# Minibinder variants against an archaeal two-component response regulator

The target was a two-component response regulator from Archaea.

Target sequence: MPDLNRVAKRMYNIHPNAMRLVVGEEIDGTFTLESAEFFQTDFQAEGGLDGDDAVYRFATTEHNDAVVVGRQRPGEDGWTMIGEVETVERVDATDATDA

Starting binder sequence: SEIDYEKEPLAVFLDRRIGGYLFNIIVLPAGRDERGRKIWSVRIFPRKILPDGTTKELGYLLRVEVLASELTDEVIDRLVAEALAAVKAQ

All structures and binding outcomes here were computed predictions, and none was measured.

## 1. p.Leu14Trp and p.Asn24Glu

Combining p.Leu14Trp in binder strand 1 with p.Asn24Glu in strand 2 gave a predicted loss against the starting design. The Leu14 backbone had hydrogen-bonded to target Arg57, and Asn24 had rested against the same arginine. The variant could not be placed reliably on the target, so its contacts offered no explanation. The starting sequence remained the working design.

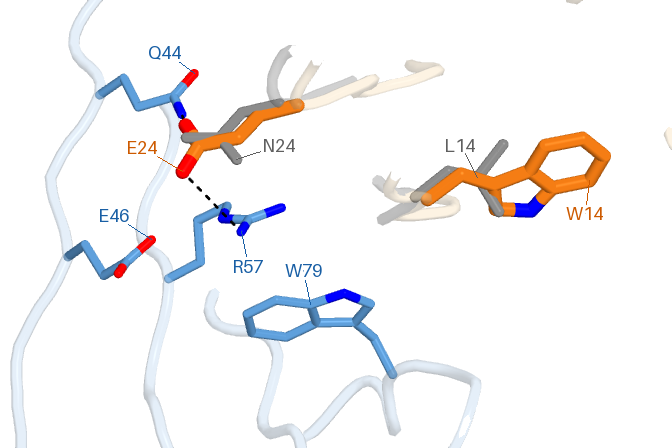
Binder replacements p.Leu14Trp and p.Asn24Glu, with old side chains in gray, new ones in orange, and target Gln44, Glu46, Arg57 and Trp79 in blue. Only one of the repeated predictions is pictured each time, with dashes for its possible hydrogen bonds; a bond that most other predictions lack is treated as absent in the text.

## 2. p.Phe13Tyr and p.Arg43Asp

With p.Phe13Tyr in strand 1 and p.Arg43Asp in strand 3, predicted binding was far weaker. Phe13 had nestled against target Arg57, Val68, Val69, Gly70 and Trp79. Arg43 had formed salt bridges with target Asp42 and Glu62 and hydrogen bonds to the backbone of Thr60 and Thr61. An aspartate facing those acids would plausibly be repelled, but the binding mode was uncertain, and the added tyrosine hydroxyl may also have contributed.

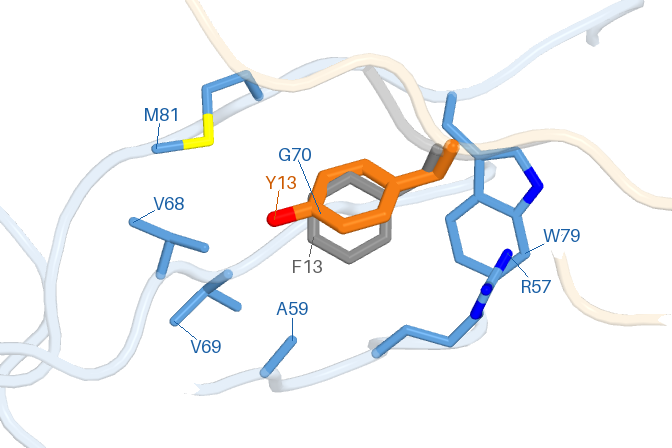
Binder p.Phe13Tyr, laid onto the earlier design's pose, with target Arg57, Val68, Val69, Gly70 and Trp79.

## 3. p.Ser41Lys

The strand 3 replacement p.Ser41Lys scored about level with the working design and was not kept. Serine had hydrogen-bonded to target Glu62, whereas lysine lay against it and formed a salt bridge. Among other shifts, binder Arg63 lost its own bridge to Glu62, suggesting that one charge pair had simply replaced another.

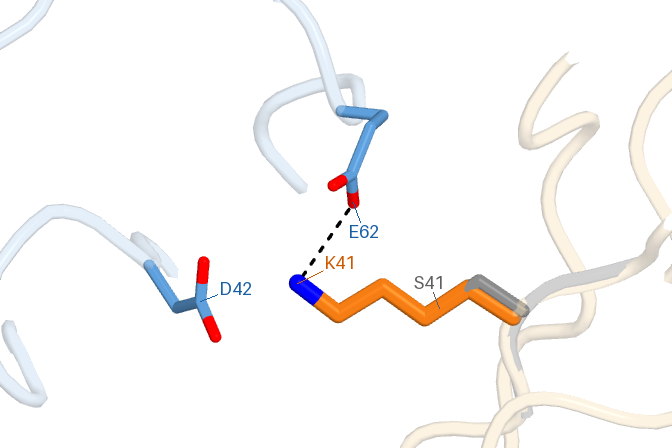
Binder p.Ser41Lys with target Asp42 and Glu62.

## 4. p.Arg47Met

Predicted binding was essentially unchanged by p.Arg47Met in strand 3. The arginine's hydrogen bond to target Ser35 disappeared and methionine found no lasting partner, while binder Asn24 gained a hydrogen bond to target Arg57. The lost bond seemed either minor or easily offset. The working design retained Arg47.

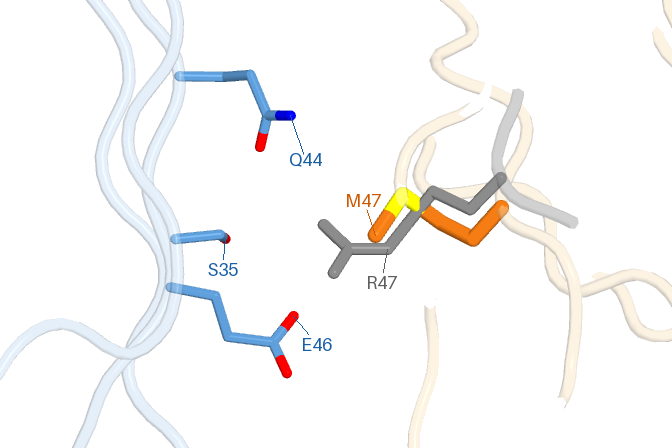
Binder p.Arg47Met with target Ser35, Gln44 and Glu46.

## 5. p.Arg43Gln and p.Gly59Arg

The variant carrying p.Arg43Gln in strand 3 and p.Gly59Arg in a loop scored below the working design. Gln43 hydrogen-bonded to target Gln44 but gave up the arginine's links to Asp42, Glu62 and the nearby target backbone. Gly59 had only grazed target Phe39, whereas Arg59 formed a salt bridge with target Glu37. A new charge pair there apparently could not make up for the loss at position 43, although the replacements were not tested separately.

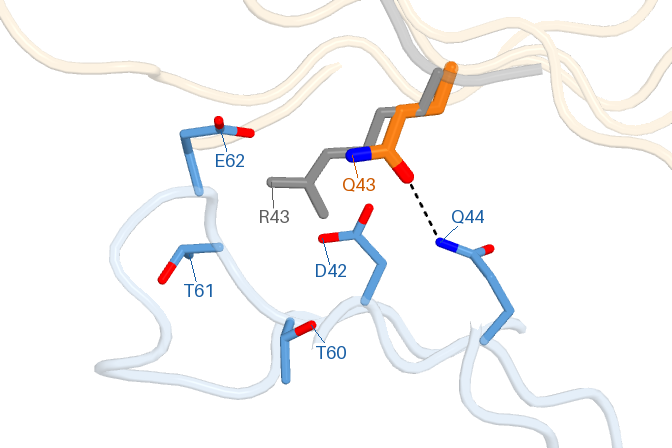
Binder p.Arg43Gln with target Asp42, Gln44, Thr60, Thr61 and Glu62.

## 6. p.Glu57Pro and p.Leu61Met

Together, p.Glu57Pro in strand 4 and p.Leu61Met in the following loop produced a predicted gain, and this variant became the working design. Binder Glu57 had hydrogen-bonded to target Ser35 but held its negative charge close to target Glu37. Proline touched both residues without that charge. Met61 preserved the leucine's packing against target Phe39 and Asp42, and binder Asn24 gained a hydrogen bond to target Glu46. Relief of repulsion was a plausible cause, though the flexible methionine may also have fitted better.

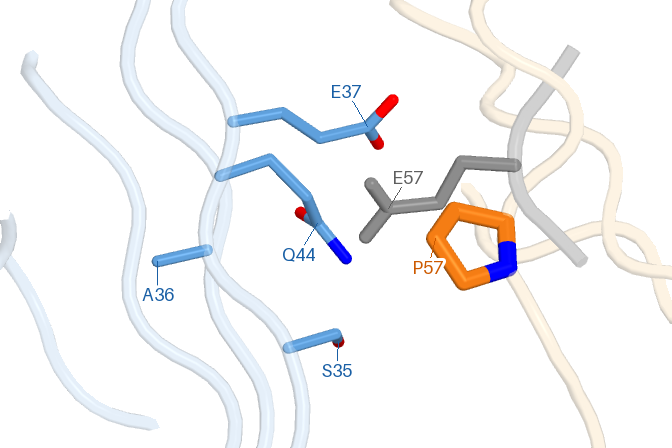
Binder p.Glu57Pro with target Ser35, Ala36, Glu37 and Gln44.

## 7. p.Tyr60Val

The loop replacement p.Tyr60Val made no appreciable difference to predicted binding and was set aside. Tyrosine and valine each only brushed target Phe39, so the aromatic ring probably added little at this edge of the interface.

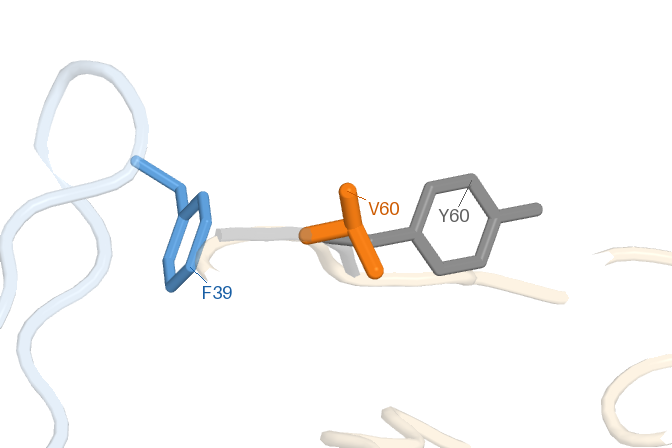
Binder p.Tyr60Val with target Phe39.

## 8. p.Met61Gly

In the same loop, p.Met61Gly weakened predicted binding. Methionine had lain against target Phe39 and Asp42, while glycine scarcely reached Phe39. The backbone hydrogen bond from binder Leu14 to target Arg57 also disappeared. Removing the side chain probably cost useful packing and may have loosened the loop.

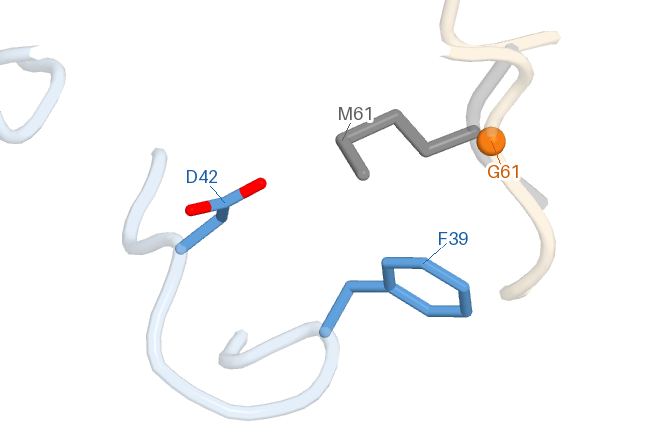
Binder p.Met61Gly with target Phe39 and Asp42.

## 9. p.Met61Trp

The p.Met61Trp variant scored below the working design. Tryptophan kept contact with target Phe39 but not Asp42, and the backbones of binder Leu14 and Ile25 lost their hydrogen bonds to target Arg57. The bulky ring may have shifted how the binder sat. Taken with glycine and leucine, it suggested that position 61 suited a medium-sized hydrophobic side chain, and Met61 stayed.

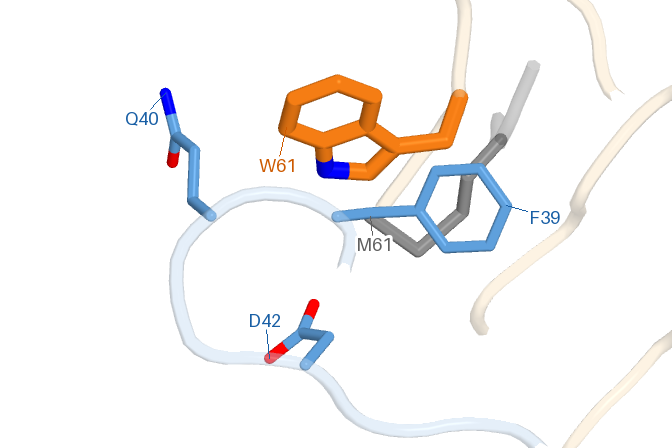
Binder p.Met61Trp with target Phe39, Gln40 and Asp42.

## 10. p.Ile26Ala

Shortening a strand 2 side chain through p.Ile26Ala brought a predicted loss. Isoleucine had packed against target Ala59, but alanine made no consistent contact. Along the same strand, Ile25 lost its backbone bond to target Arg57 and Leu28 lost contact with target Thr61. Position 26 appeared to need enough reach to help seat the strand.

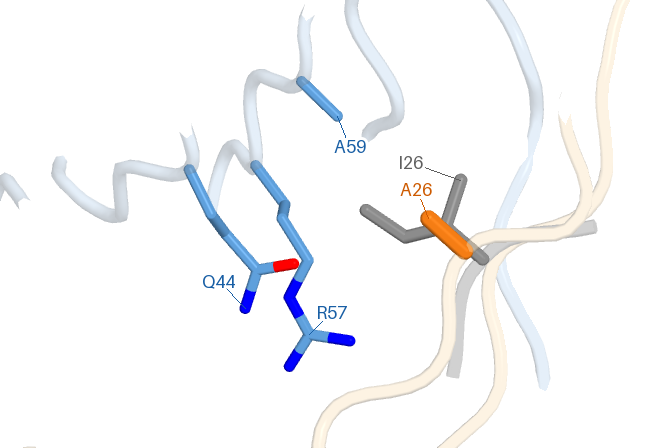
Binder p.Ile26Ala with target Gln44, Arg57 and Ala59.

## 11. p.Ile26Asn and p.Arg63Lys

With p.Ile26Asn in strand 2 and p.Arg63Lys in strand 5, predicted binding was stronger, and both entered the working design. Asn26 traded packing against target Ala59 for hydrogen bonds to target Gln44 and Arg57, a role suited to an amide that can both donate and accept. Lys63 kept the salt bridges to target Asp42 and Glu62 and also lay against Asp42. Unlike alanine, asparagine offered new contacts in exchange for the old one, but its share of the gain could not be separated from the lysine's.

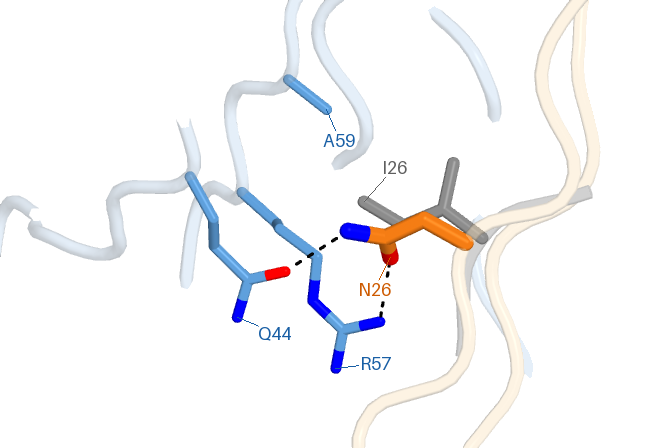
Binder p.Ile26Asn with target Gln44, Arg57 and Ala59.

## 12. p.Asn26Gln and p.Ser41His

Pairing p.Asn26Gln in strand 2 with p.Ser41His in strand 3 caused a large predicted loss. Gln26 lacked the asparagine's hydrogen bonds and only skimmed target Gln44, Phe58 and Ala59, while binder Leu14 lost its backbone bond to target Arg57. His41 touched and hydrogen-bonded to target Glu62 as serine had. Glutamine's extra methylene may have misplaced the amide, although a cost from the larger histidine could not be excluded.

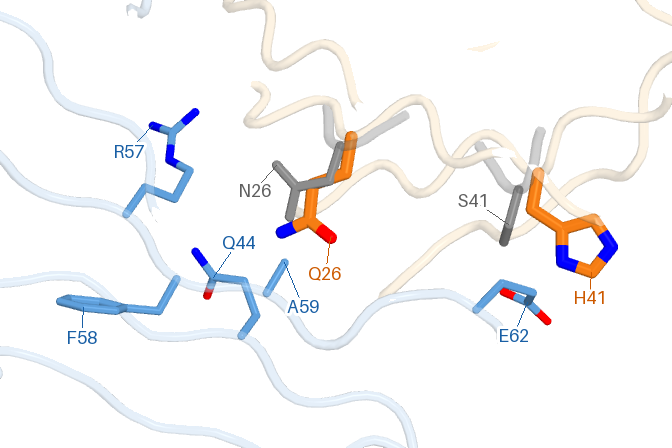
Binder p.Asn26Gln and p.Ser41His with target Gln44, Arg57, Phe58, Ala59 and Glu62.

## 13. p.Phe13Leu and p.Lys63Glu

A variant with p.Phe13Leu in strand 1 and p.Lys63Glu in strand 5 scored far below the working design. Leucine still met target Arg57, Trp79 and Met81 but lost the ring's contacts with Ala59, Val68 and Gly70. Glu63 put a negative charge beside target Asp42 and Glu62, where lysine had formed salt bridges. Reduced packing and charge repulsion could both have contributed.

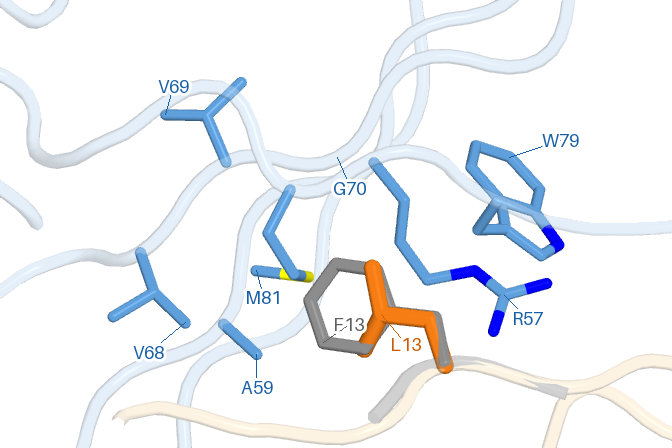
Binder p.Phe13Leu with target Arg57, Ala59, Val68, Gly70, Trp79 and Met81.

## 14. p.Lys63Tyr

On its own, p.Lys63Tyr led to weaker predicted binding. Tyrosine offered a hydrogen bond to target Glu62 in place of the salt bridges to Asp42 and Glu62, and binder Ser41 lost its bond to that glutamate. This isolated replacement supported the idea that the acidic patch favored a positive charge at binder position 63 over a neutral donor.

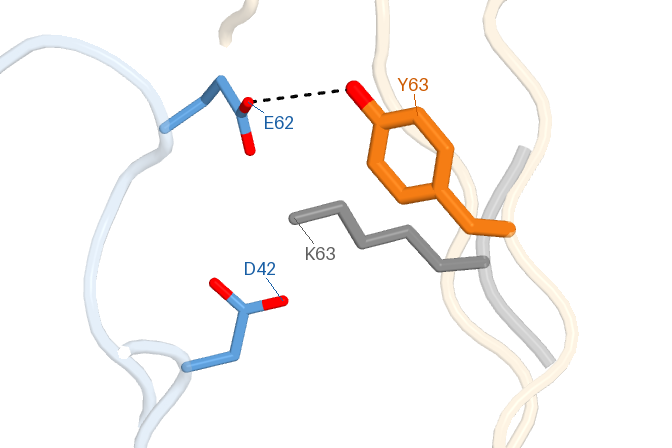
Binder p.Lys63Tyr with target Asp42 and Glu62.

## 15. p.Asn24Asp and p.Lys63Asn

The combination of p.Asn24Asp in strand 2 and p.Lys63Asn in strand 5 was a predicted loss. Asp24 kept the asparagine's contacts with target Gln44 and Arg57 and added a salt bridge to Arg57, but sat near the like-charged target Glu46. Asn63 hydrogen-bonded to target Asp42 without the lysine's salt bridges. Losing that positive charge was again a likely cause, while the net effect of Asp24 remained unresolved.

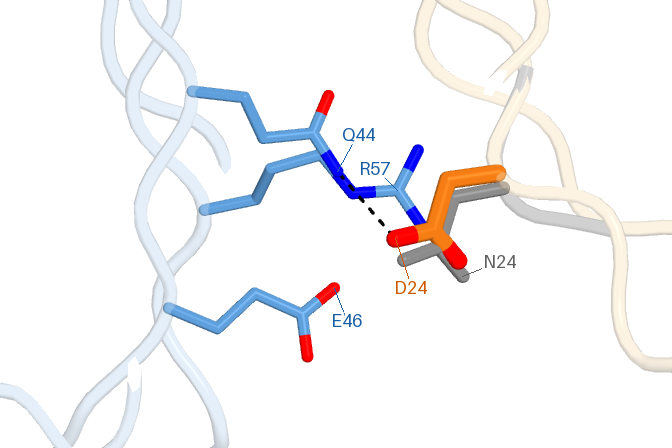
Binder p.Asn24Asp with target Gln44, Glu46 and Arg57.

## 16. p.Ala11Pro

In the loop before strand 1, p.Ala11Pro gave a large predicted gain and was carried into the working design. Alanine had touched target Met81. Proline reached both Met81 and Val68, and neighboring binder Leu10 also settled against Met81, although binder Phe13 lost contact with Val68. The nonpolar ring suited this hydrophobic patch. These modest contact changes did not fully explain the size of the gain, and proline may also have stiffened the loop in a favorable shape.

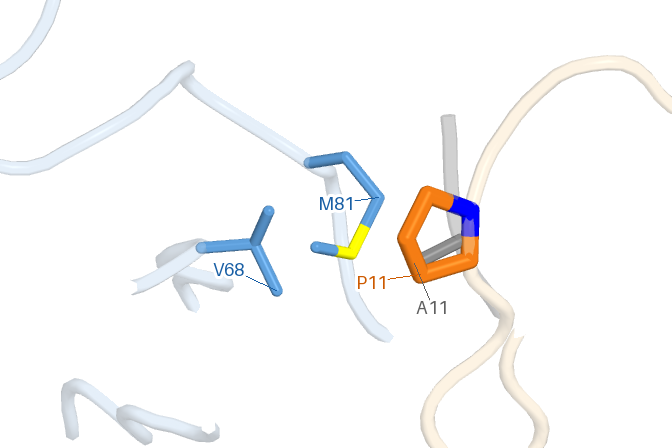
Binder p.Ala11Pro with target Val68 and Met81.

## 17. p.Ile25Tyr and p.Asn26Tyr

The adjacent strand 2 replacements p.Ile25Tyr and p.Asn26Tyr made predicted binding much weaker. Position 25 lost its backbone hydrogen bond to target Arg57 and had no persistent contact left. Tyr26 lay against target Gln44, Arg57 and Ala59 and still hydrogen-bonded to Gln44, but no longer to Arg57. The large rings may have disturbed the strand's alignment with that arginine, though neither could be blamed individually.

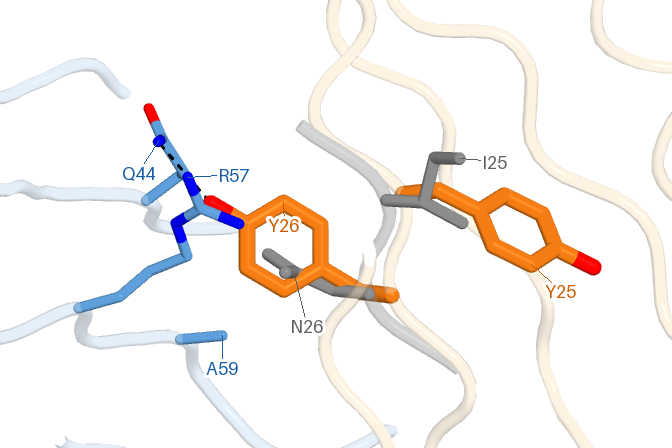
Binder p.Ile25Tyr and p.Asn26Tyr with target Gln44, Arg57 and Ala59.

## 18. p.Leu10Met and p.Tyr60Met

With the loop replacements p.Leu10Met and p.Tyr60Met, the variant scored on a par with the working design and was not adopted. Met10 made only glancing contact with target Met81, where leucine had packed. Met60, like tyrosine, stayed at the fringe of target Phe39. Both positions appeared fairly tolerant.

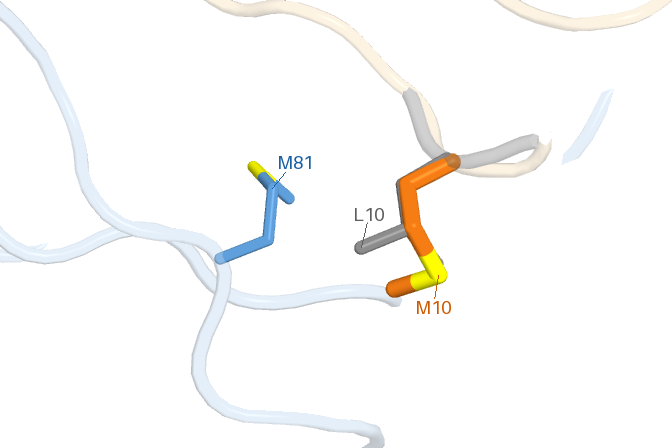
Binder p.Leu10Met with target Met81.

## The resulting design and the target's preferences

Variant 16 was the best overall and scored far above the start, with a confidently predicted interface. It carried p.Ala11Pro, p.Ile26Asn, p.Glu57Pro, p.Leu61Met and p.Arg63Lys.

Final binder sequence: SEIDYEKEPLPVFLDRRIGGYLFNINVLPAGRDERGRKIWSVRIFPRKILPDGTTKPLGYMLKVEVLASELTDEVIDRLVAEALAAVKAQ

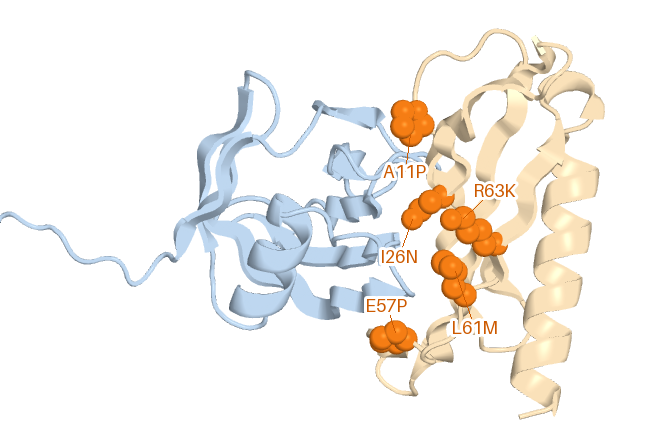
The whole final complex, with the target in pale blue, the binder in pale orange, and side chains that differ from the start as orange spheres.

The predictions favored positive side chains at binder positions 43 and 63, facing target Asp42 and Glu62. Every variant that removed either charge scored lower. On the hydrophobic surface around target Val68, Trp79 and Met81, they favored proline at binder position 11, the clearest single gain, alongside Phe13, which was only ever replaced in paired variants. A medium-sized hydrophobic residue at binder position 61 suited target Phe39, where glycine and tryptophan both fared worse.

Target Arg57 was central to the modelled interface, engaging the backbones of binder Leu14 and Ile25 and the side chains of binder Asp15 and Asn26. A compact amide at position 26 and an uncharged residue at binder position 57 were each favored as part of a pair. Binder positions 10, 41, 47 and 60 accepted at least some change. The predictions argued against acidic side chains beside the target's acids, against trimming position 26 to alanine, and against added bulk that disrupted hydrogen bonds to target Arg57.